User: The target is an RND transporter from Achromobacter pulmonis.

Target sequence: MNALYAVDQIDLVRAQKRAYEAEKLRNERWLTAGEGNRTDVLETQARFDLALAQEIEARDGLDVALQALAALVGREVRAQDLDPLGRGFVVAPLEPGDFAY

Starting nanobody, numbered sequentially along the chain: QVQLVESGGGVVQAGGSLRLSCAASGSTLSNYVAAWYRQAPGNVRRLVAAIGISGRYTNYEDSVRGRFTISRDNAENTVSLQMNSLKPEDTAIYYCNVFPSLLFPGSDEDSWGQGTQVTVSS

Folding the sequences together gives this model.
């Protein structure tokens, strides 16, 4: 399990959420100005809501990873305690026939 | 404050390749998530690819997966998008974007480049 992987996953979902939020706001303004349509607004809302759910799932994954790390090091670990440049997590190959994670 | 300048756009025939580059100044990119967006005529700006601060993990829009590769070089303070097997549907203004990683909380400030035009002709 890799806490840095979990952080990257949250950050990648954040990029997607930001894109959908901007699209949602533009479509809402366009509809108000009489140039858009309700279908575009509803579609954008659905995509944004999906991205929100994905972010929650990714943050739950980080919580699990931090709890596992805390058990390993014997103390509480918060996200801000991670150092992506100074902490190397090497994913060692498992026995053949095991999944890598 | 990070300032971004895109380059590498242009006109190319279908099936061709282009490499976009995004040069950052004013601060290092090492604490930032980097992404490329594109906006086709009459459409909204959409995420094309993103790369995490570690450089190990990426995400791609389905229509470009396998054809485009996002990369970052923190030593050169750049983000790149290699675009292969280009199609007319890839015609758009491409924008570089960076925003702070979760590991560096406090500011939701992001930075955008001015955009670079990519035109794919048949």
């Amino acid at each position: 399990m890799n806490a840095l992987y979990a952080v990257d996953q949250i950050d990648l979902v954040r990029a997607q959420k930001r894109a959908y939020e901007a699209e949602k706001l533009r479509n809402e303004r366009w509809l108000t100005a009489g140039e858009g349509n309700r279908t575009d607004v509803l579609e954008t809302q659905a995509r944004f809501d999906l991205a929100l759910a994905q972010e929650i799932e990714a943050r739950d994954g980080l919580d699990v990873a931090l709890q596992a790390l805390a058990a390993l090091v014997g103390r509480e670990v918060r996200a801000q305690d991670l150092d992506p440049l100074g902490r190397g997590f090497v994913v060692a190959p498992l026995e053949p026939g095991d999944f890598a994670y | 404050q990070v300032q971004l300048v895109e380059s590498g756009g242009g006109v190319v025939q279908a099936g061709g390749s282009l490499r976009l580059s995004c040069a950052a100044s004013g601060s290092t990119l090492s604490n930032y998530v980097a992404a490329w967006y594109r906006q086709a005529p009459g459409n909204v700006r959409r995420l094309v690819a993103a790369i995490g601060i570690s450089g190990r993990y990426t995400n791609y829009e389905d229509s470009v997966r396998g054809r485009f590769t996002i990369s970052r070089d923190n030593a050169e303070n750049t983000v790149s998008l290699q675009m292969n097997s280009l199609k007319p549907e890839d015609t758009a203004i491409y924008y570089c974007n960076v925003f702070p990683s979760l590991l560096f909380p406090g500011s939701d400030e992001d930075s955008w480049g001015q955009g670079t035009q990519v035109t794919v002709s048949s």

Reply: Every structure and every verdict on binding here comes from computation, not experiment.

User: What happens with the binder swap S101N?

Reply: In CDR3, S101 hydrogen-bonds to the target's D11. The predicted effect is strongly negative, so the starting design remains the parent, the design that each step builds on. The variant cannot be placed reliably on the target. The longer asparagine may disturb the bond to D11, but that is only an inference.

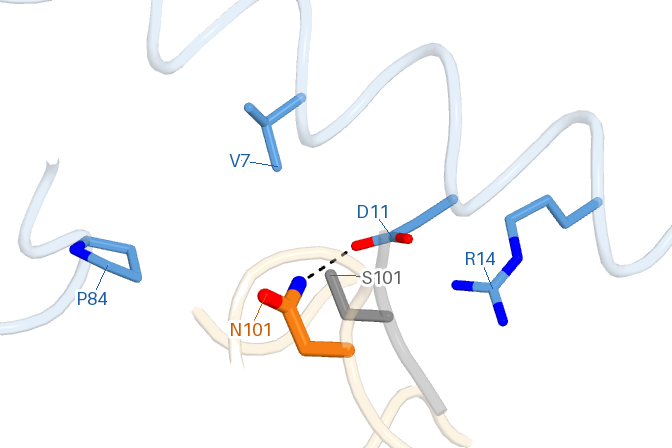
S101N is shown near target V7, D11, R14 and P84, with the old side chain gray, the new one orange and target residues blue. In every panel, a dashed line is a polar contact in that particular model; only those that persist from model to model count as bonds in the text.

User: What about L103D, in the same loop?

Reply: L103 rests against the target's V7, A79, L82 and P84. This swap is disfavored by the calculation and is dropped. No dependable binding arrangement emerges, plausibly because a charged aspartate is costly to bury among nonpolar side chains.

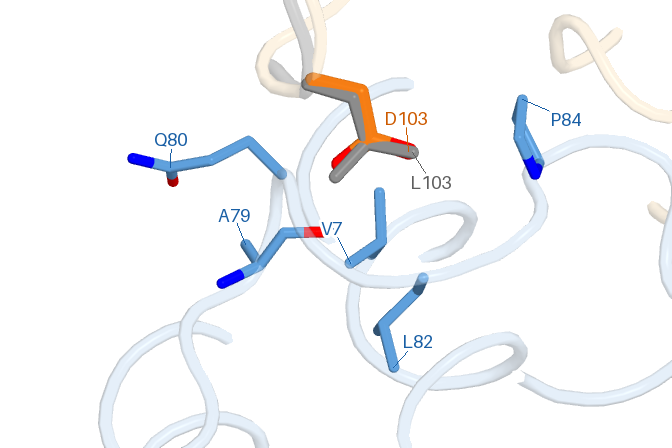
L103D is shown with target V7, A79, L82 and P84.

User: And P100D?

Reply: The backbone of CDR3's P100 hydrogen-bonds to target R14. The predicted effect is negative, and proline stays. The modelled complex is too uncertain to read contacts from. Aspartate might seem a natural partner for arginine, but proline's rigid ring may be what holds this backbone in position.

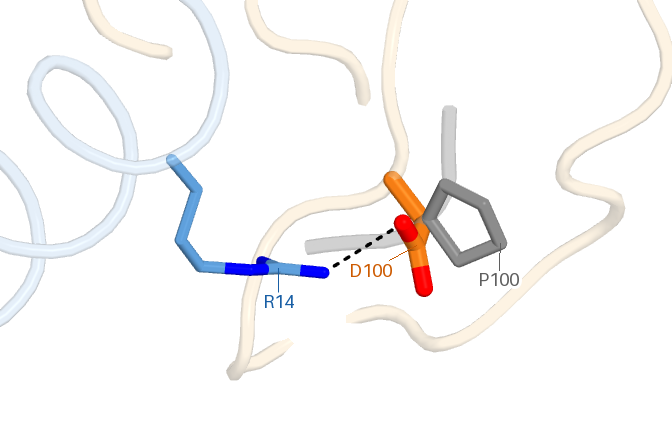
P100D is shown beside target R14.

User: What does Y57L do?

Reply: Y57, in CDR2, lies against target Y5 and D8. The calculation favors the swap, and the Y57L design becomes the parent. Leucine keeps both contacts and adds target Q9 and L12, suggesting that a branched aliphatic side chain fits this helical surface better than a flat ring.

Elsewhere, binder L102 gains target V7, and binder L47 trades target A15 for A19. Target R18 gains a hydrogen bond with the backbone of binder D108, while losing its packing against binder D110.

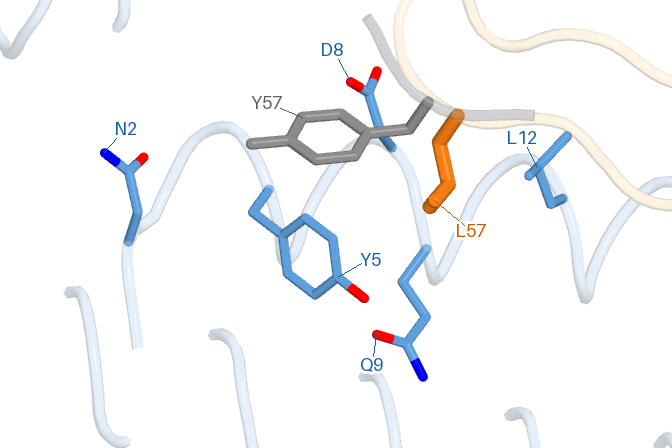
Y57L is shown with target Y5, D8, Q9 and L12.

User: How does F99N fare on this parent?

Reply: The ring of F99, in the binder's CDR3, covers target R14, A15 and R18. The effect is predicted to be negative, so phenylalanine is kept. Asparagine touches and hydrogen-bonds to R18 but leaves R14 and A15. Binder P100 and D108 also lose their backbone bonds to the target, and L102 loses target V7. A small amide probably cannot replace the ring's broad surface.

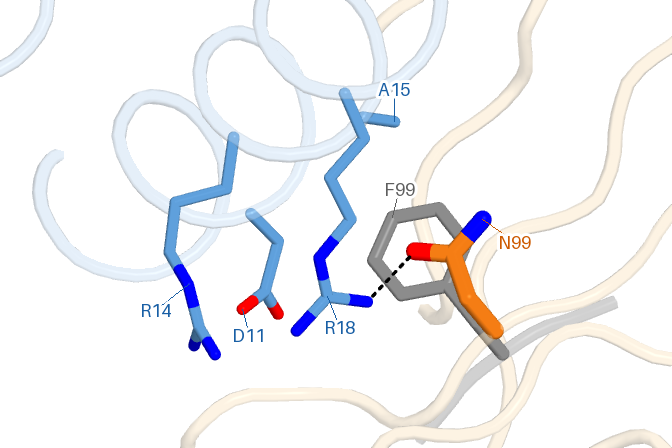
F99N is shown with target D11, R14, A15 and R18.

User: What comes of D108E?

Reply: D108, in CDR3, bonds through its backbone to target R18. The predicted effect is neutral, and the parent is unchanged. Glutamate makes the same bond, which presumably depends little on side-chain length.

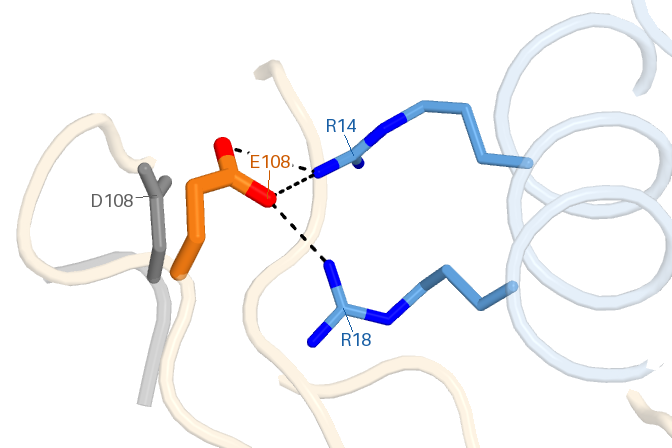
D108E is shown near target R14 and R18.

User: How about I51L?

Reply: I51, in CDR2, only grazes target L12. The calculation disfavors this step, so isoleucine remains. Leucine is just as marginal a neighbour of L12, while binder N31 gains a hydrogen bond to target R87 and binder L103 loses target P84. These contacts do not clearly explain the result, though the different branching may alter how the loop is supported.

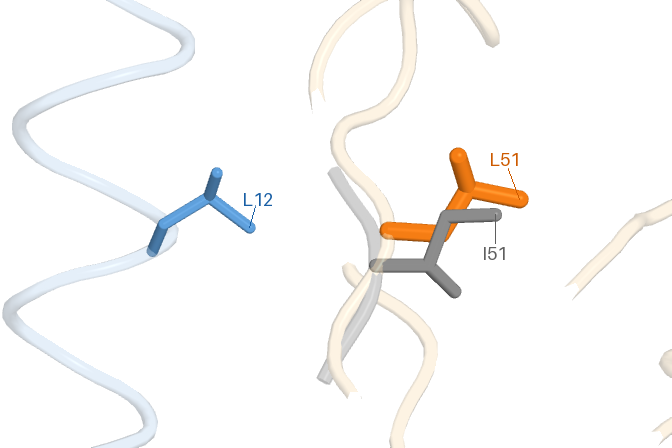
I51L is shown beside target L12.

User: What does S101N do with Y57L in place?

Reply: Binder S101 still hydrogen-bonds to target D11 in this parent. Here the calculation finds little difference, and the swap is not adopted. Asparagine loses the bond and only brushes target V7, D11, R14 and P84. The same swap is strongly disfavored in the starting design, so the interface with L57 may be better able to absorb the loss.

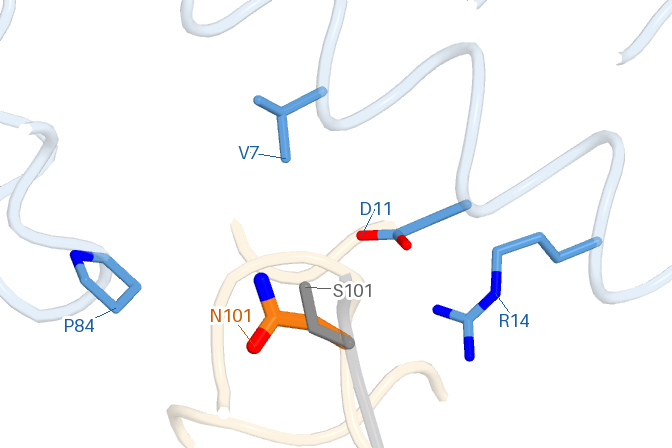
S101N is shown with target V7, D11, R14 and P84.

User: What if the swap is F99S?

Reply: Binder F99 spans target R14, A15 and R18. The predicted effect is negative, and the parent stands. Serine hardly reaches A15 and R18. Binder P100 loses its bond to R14 and L103 loses target A79, although framework V44 picks up target N27. As with asparagine, the likely problem is the space left by the missing ring.

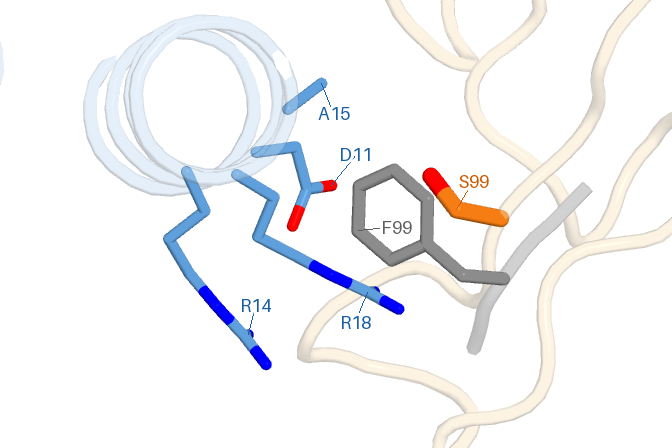
F99S is shown with target D11, R14, A15 and R18.

User: And L102G?

Reply: In CDR3, L102 nestles against target V7 and I10, and its backbone hydrogen-bonds to D11. Glycine is disfavored by the calculation and is not carried forward. The backbone bond survives, and binder D110 gains packing against target R18, but the V7 and I10 contacts vanish. Lost hydrophobic contact, perhaps with a floppier loop, is the likely cost.

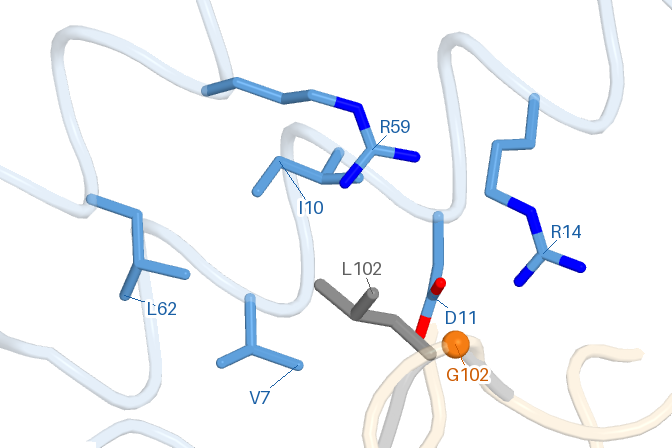
L102G is shown with target V7, I10, D11 and R14.

User: What is the effect of N59T?

Reply: N59, in CDR2, sits just within reach of target L12 and Q16. The step comes out neutral in the calculation, so asparagine stays. Threonine forms a hydrogen bond to Q16, which may add little because it replaces bonds to water.

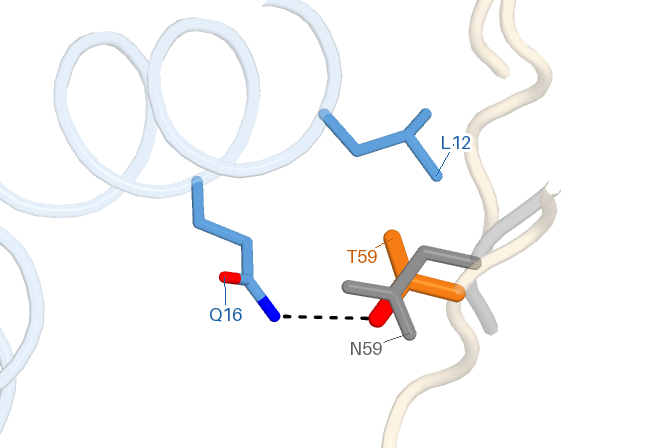
N59T is shown with target L12 and Q16.

User: How does I53D turn out?

Reply: CDR2's I53 leans on target P84. The predicted effect is about nil, leaving the parent as it is. Aspartate gives up that contact and sits near the target's similarly charged D8 and D11, while binder S54 loses its bond to D8. These changes look unfavorable, and the contacts do not explain why they are tolerated.

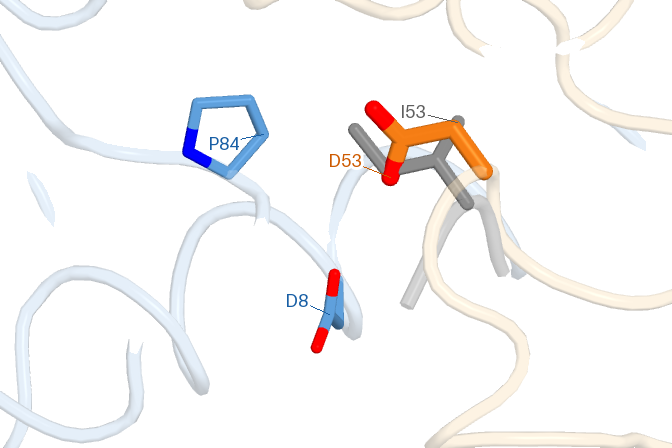
I53D is shown with target D8 and P84.

User: What about F99Y?

Reply: The parent's F99 lies across target R14, A15 and R18. The calculation disfavors tyrosine, and phenylalanine is retained. The new ring still meets R14 and A15 and hydrogen-bonds to the target backbone at D11 and A15, but it no longer packs against R18. Accommodating the hydroxyl may pull the ring out of its best position.

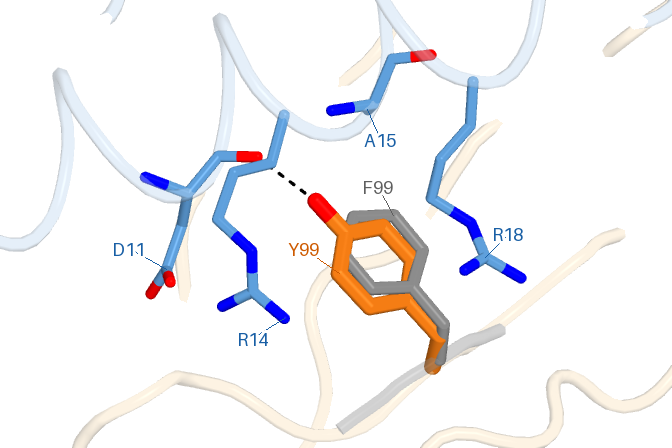
F99Y is shown with target D11, R14, A15 and R18.

User: What happens with F104V?

Reply: F104, in CDR3, touches target P84. The prediction is essentially unchanged, and so is the parent. Valine makes no lasting contact with the target, which suggests that this ring contributes little.

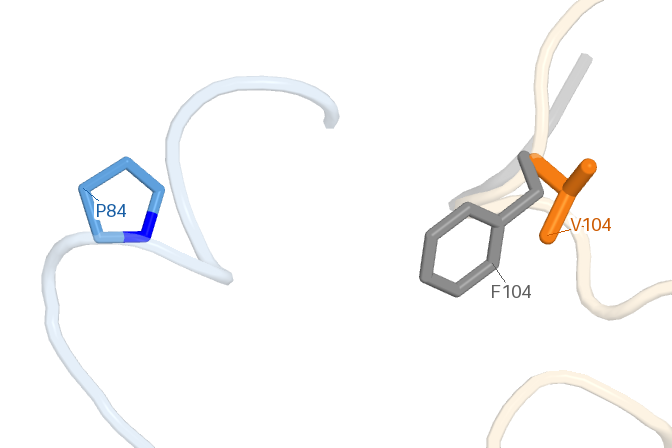
F104V is shown beside target P84.

User: And S54R?

Reply: S54, in CDR2, hydrogen-bonds to target D8. The predicted effect is positive, and the parent now carries both Y57L and S54R. Arginine forms a salt bridge with D8 and also lies against target L4. Its charged tip and long stem probably suit a spot where an acid sits near a hydrophobic residue.

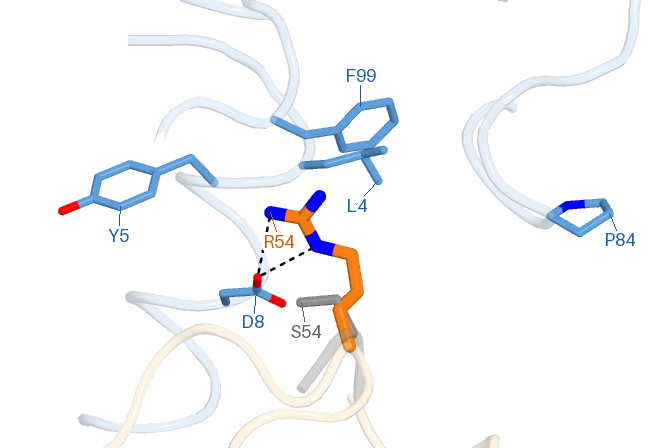
S54R is shown with target L4, Y5, D8 and P84.

User: How does R56I fare?

Reply: R56, also in CDR2, has no consistent partner on the target. The calculation is indifferent to the swap, which is not kept. Isoleucine only skims target D8, so this position seems peripheral to the interface.

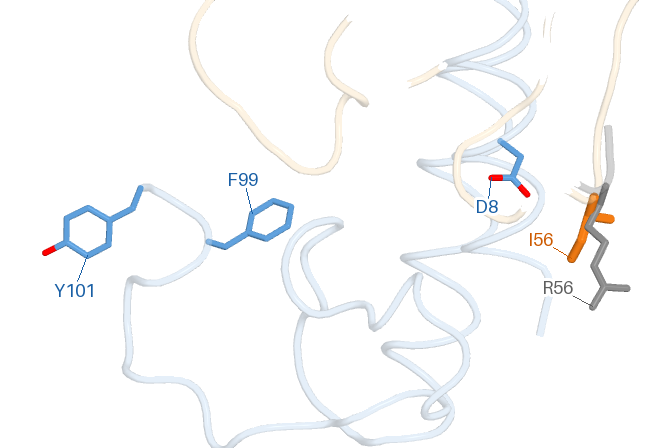
R56I is shown with the target's D8, F99 and Y101.

User: What does R54H do?

Reply: Binder R54 pairs with target D8 and contacts L4. Histidine is disfavored by the calculation, so arginine stays. It hydrogen-bonds to D8, as serine does, but offers neither the salt bridge nor the L4 contact. Being shorter and mostly uncharged, it probably cannot fill either role.

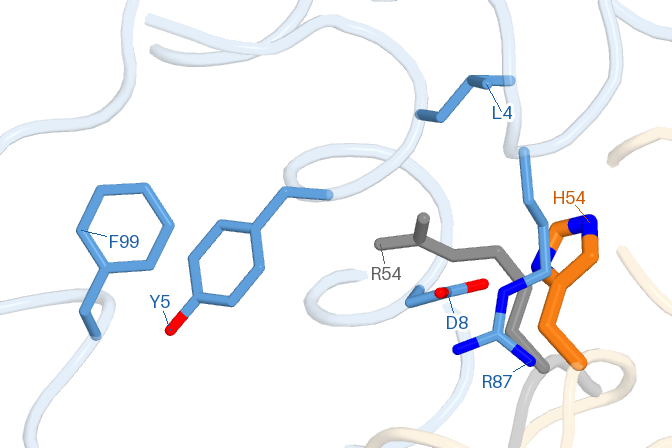
R54H is shown with target L4, Y5, D8 and R87.

User: How about L57F?

Reply: Binder L57 fits against target Y5, D8, Q9 and L12. This step has a negative predicted effect, and leucine is kept. Phenylalanine holds on to Y5, D8 and L12 but misses Q9, as the original tyrosine does. That points to side-chain shape mattering here, beyond hydrophobicity alone.

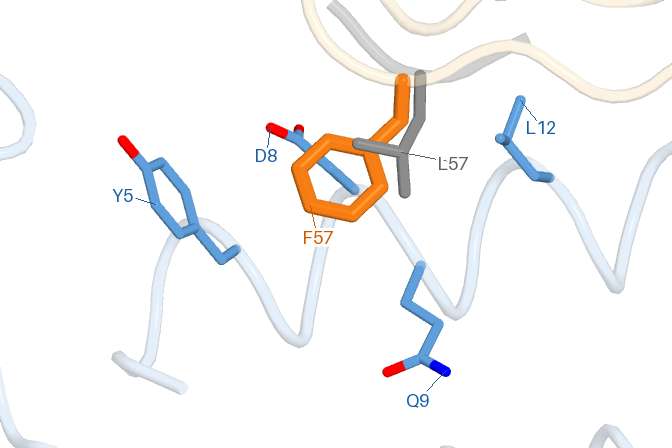
L57F is shown with target Y5, D8, Q9 and L12.

User: What comes of D110W?

Reply: D110, in CDR3, forms a salt bridge with target R18. The calculation disfavors the swap, and it is set aside. Tryptophan lies against R18, but the nanobody shifts on the target and binder F99 loses its own R18 contact. The lost charge pair and the added bulk could both contribute.

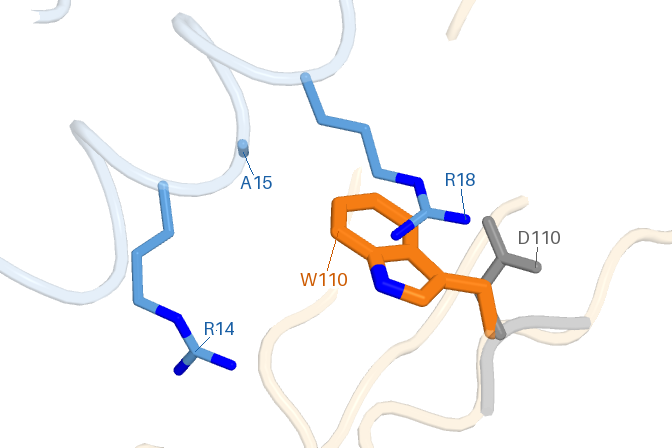
D110W is shown with target R14, A15 and R18.

User: Which design is best overall, and what does this target want from a binder?

Reply: The design carrying Y57L and S54R is best. The calculation strongly favors it over the start, though its predicted interface is only moderately confident.

Final sequence: QVQLVESGGGVVQAGGSLRLSCAASGSTLSNYVAAWYRQAPGNVRRLVAAIGIRGRLTNYEDSVRGRFTISRDNAENTVSLQMNSLKPEDTAIYYCNVFPSLLFPGSDEDSWGQGTQVTVSS

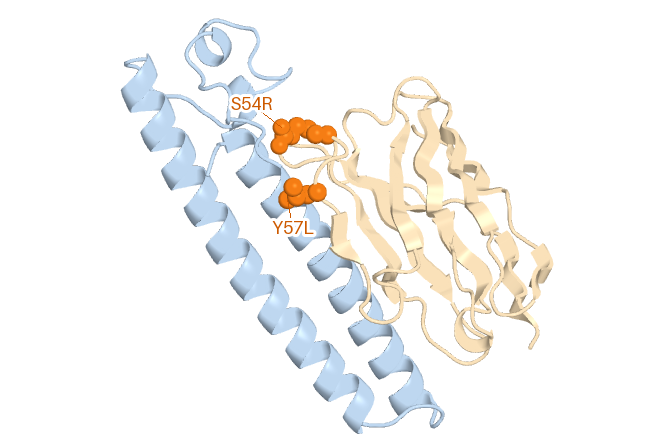
The whole final complex is shown with the target pale blue, the binder pale orange and the side chains changed by S54R and Y57L as orange spheres.

The predictions favor a binder that covers the target's helical stretch from L4 to R18 with CDR2 and CDR3. In CDR2, they favor a long, positive arginine at 54 for target D8 and L4, and leucine over an aromatic ring at 57 for target Y5, D8, Q9 and L12.

In CDR3, they favor phenylalanine at 99 across target R14, A15 and R18, proline at 100, leucines at 102 and 103 for the nonpolar surface around target V7, and aspartate at 110 opposite target R18. Serine is the safer choice at 101, facing target D11. The framework adds contacts, including a salt bridge from binder R46 to target E23, but no step tests their importance.

The changes to avoid, by these predictions, are shrinking binder F99 or giving it a hydroxyl, stripping the side chain from L102, putting aspartate at 100 or 103, replacing D110 with a bulky ring, and exchanging I51 for leucine. Binder positions 53, 56, 59, 104 and 108 each tolerate the one swap tried, with no predicted gain.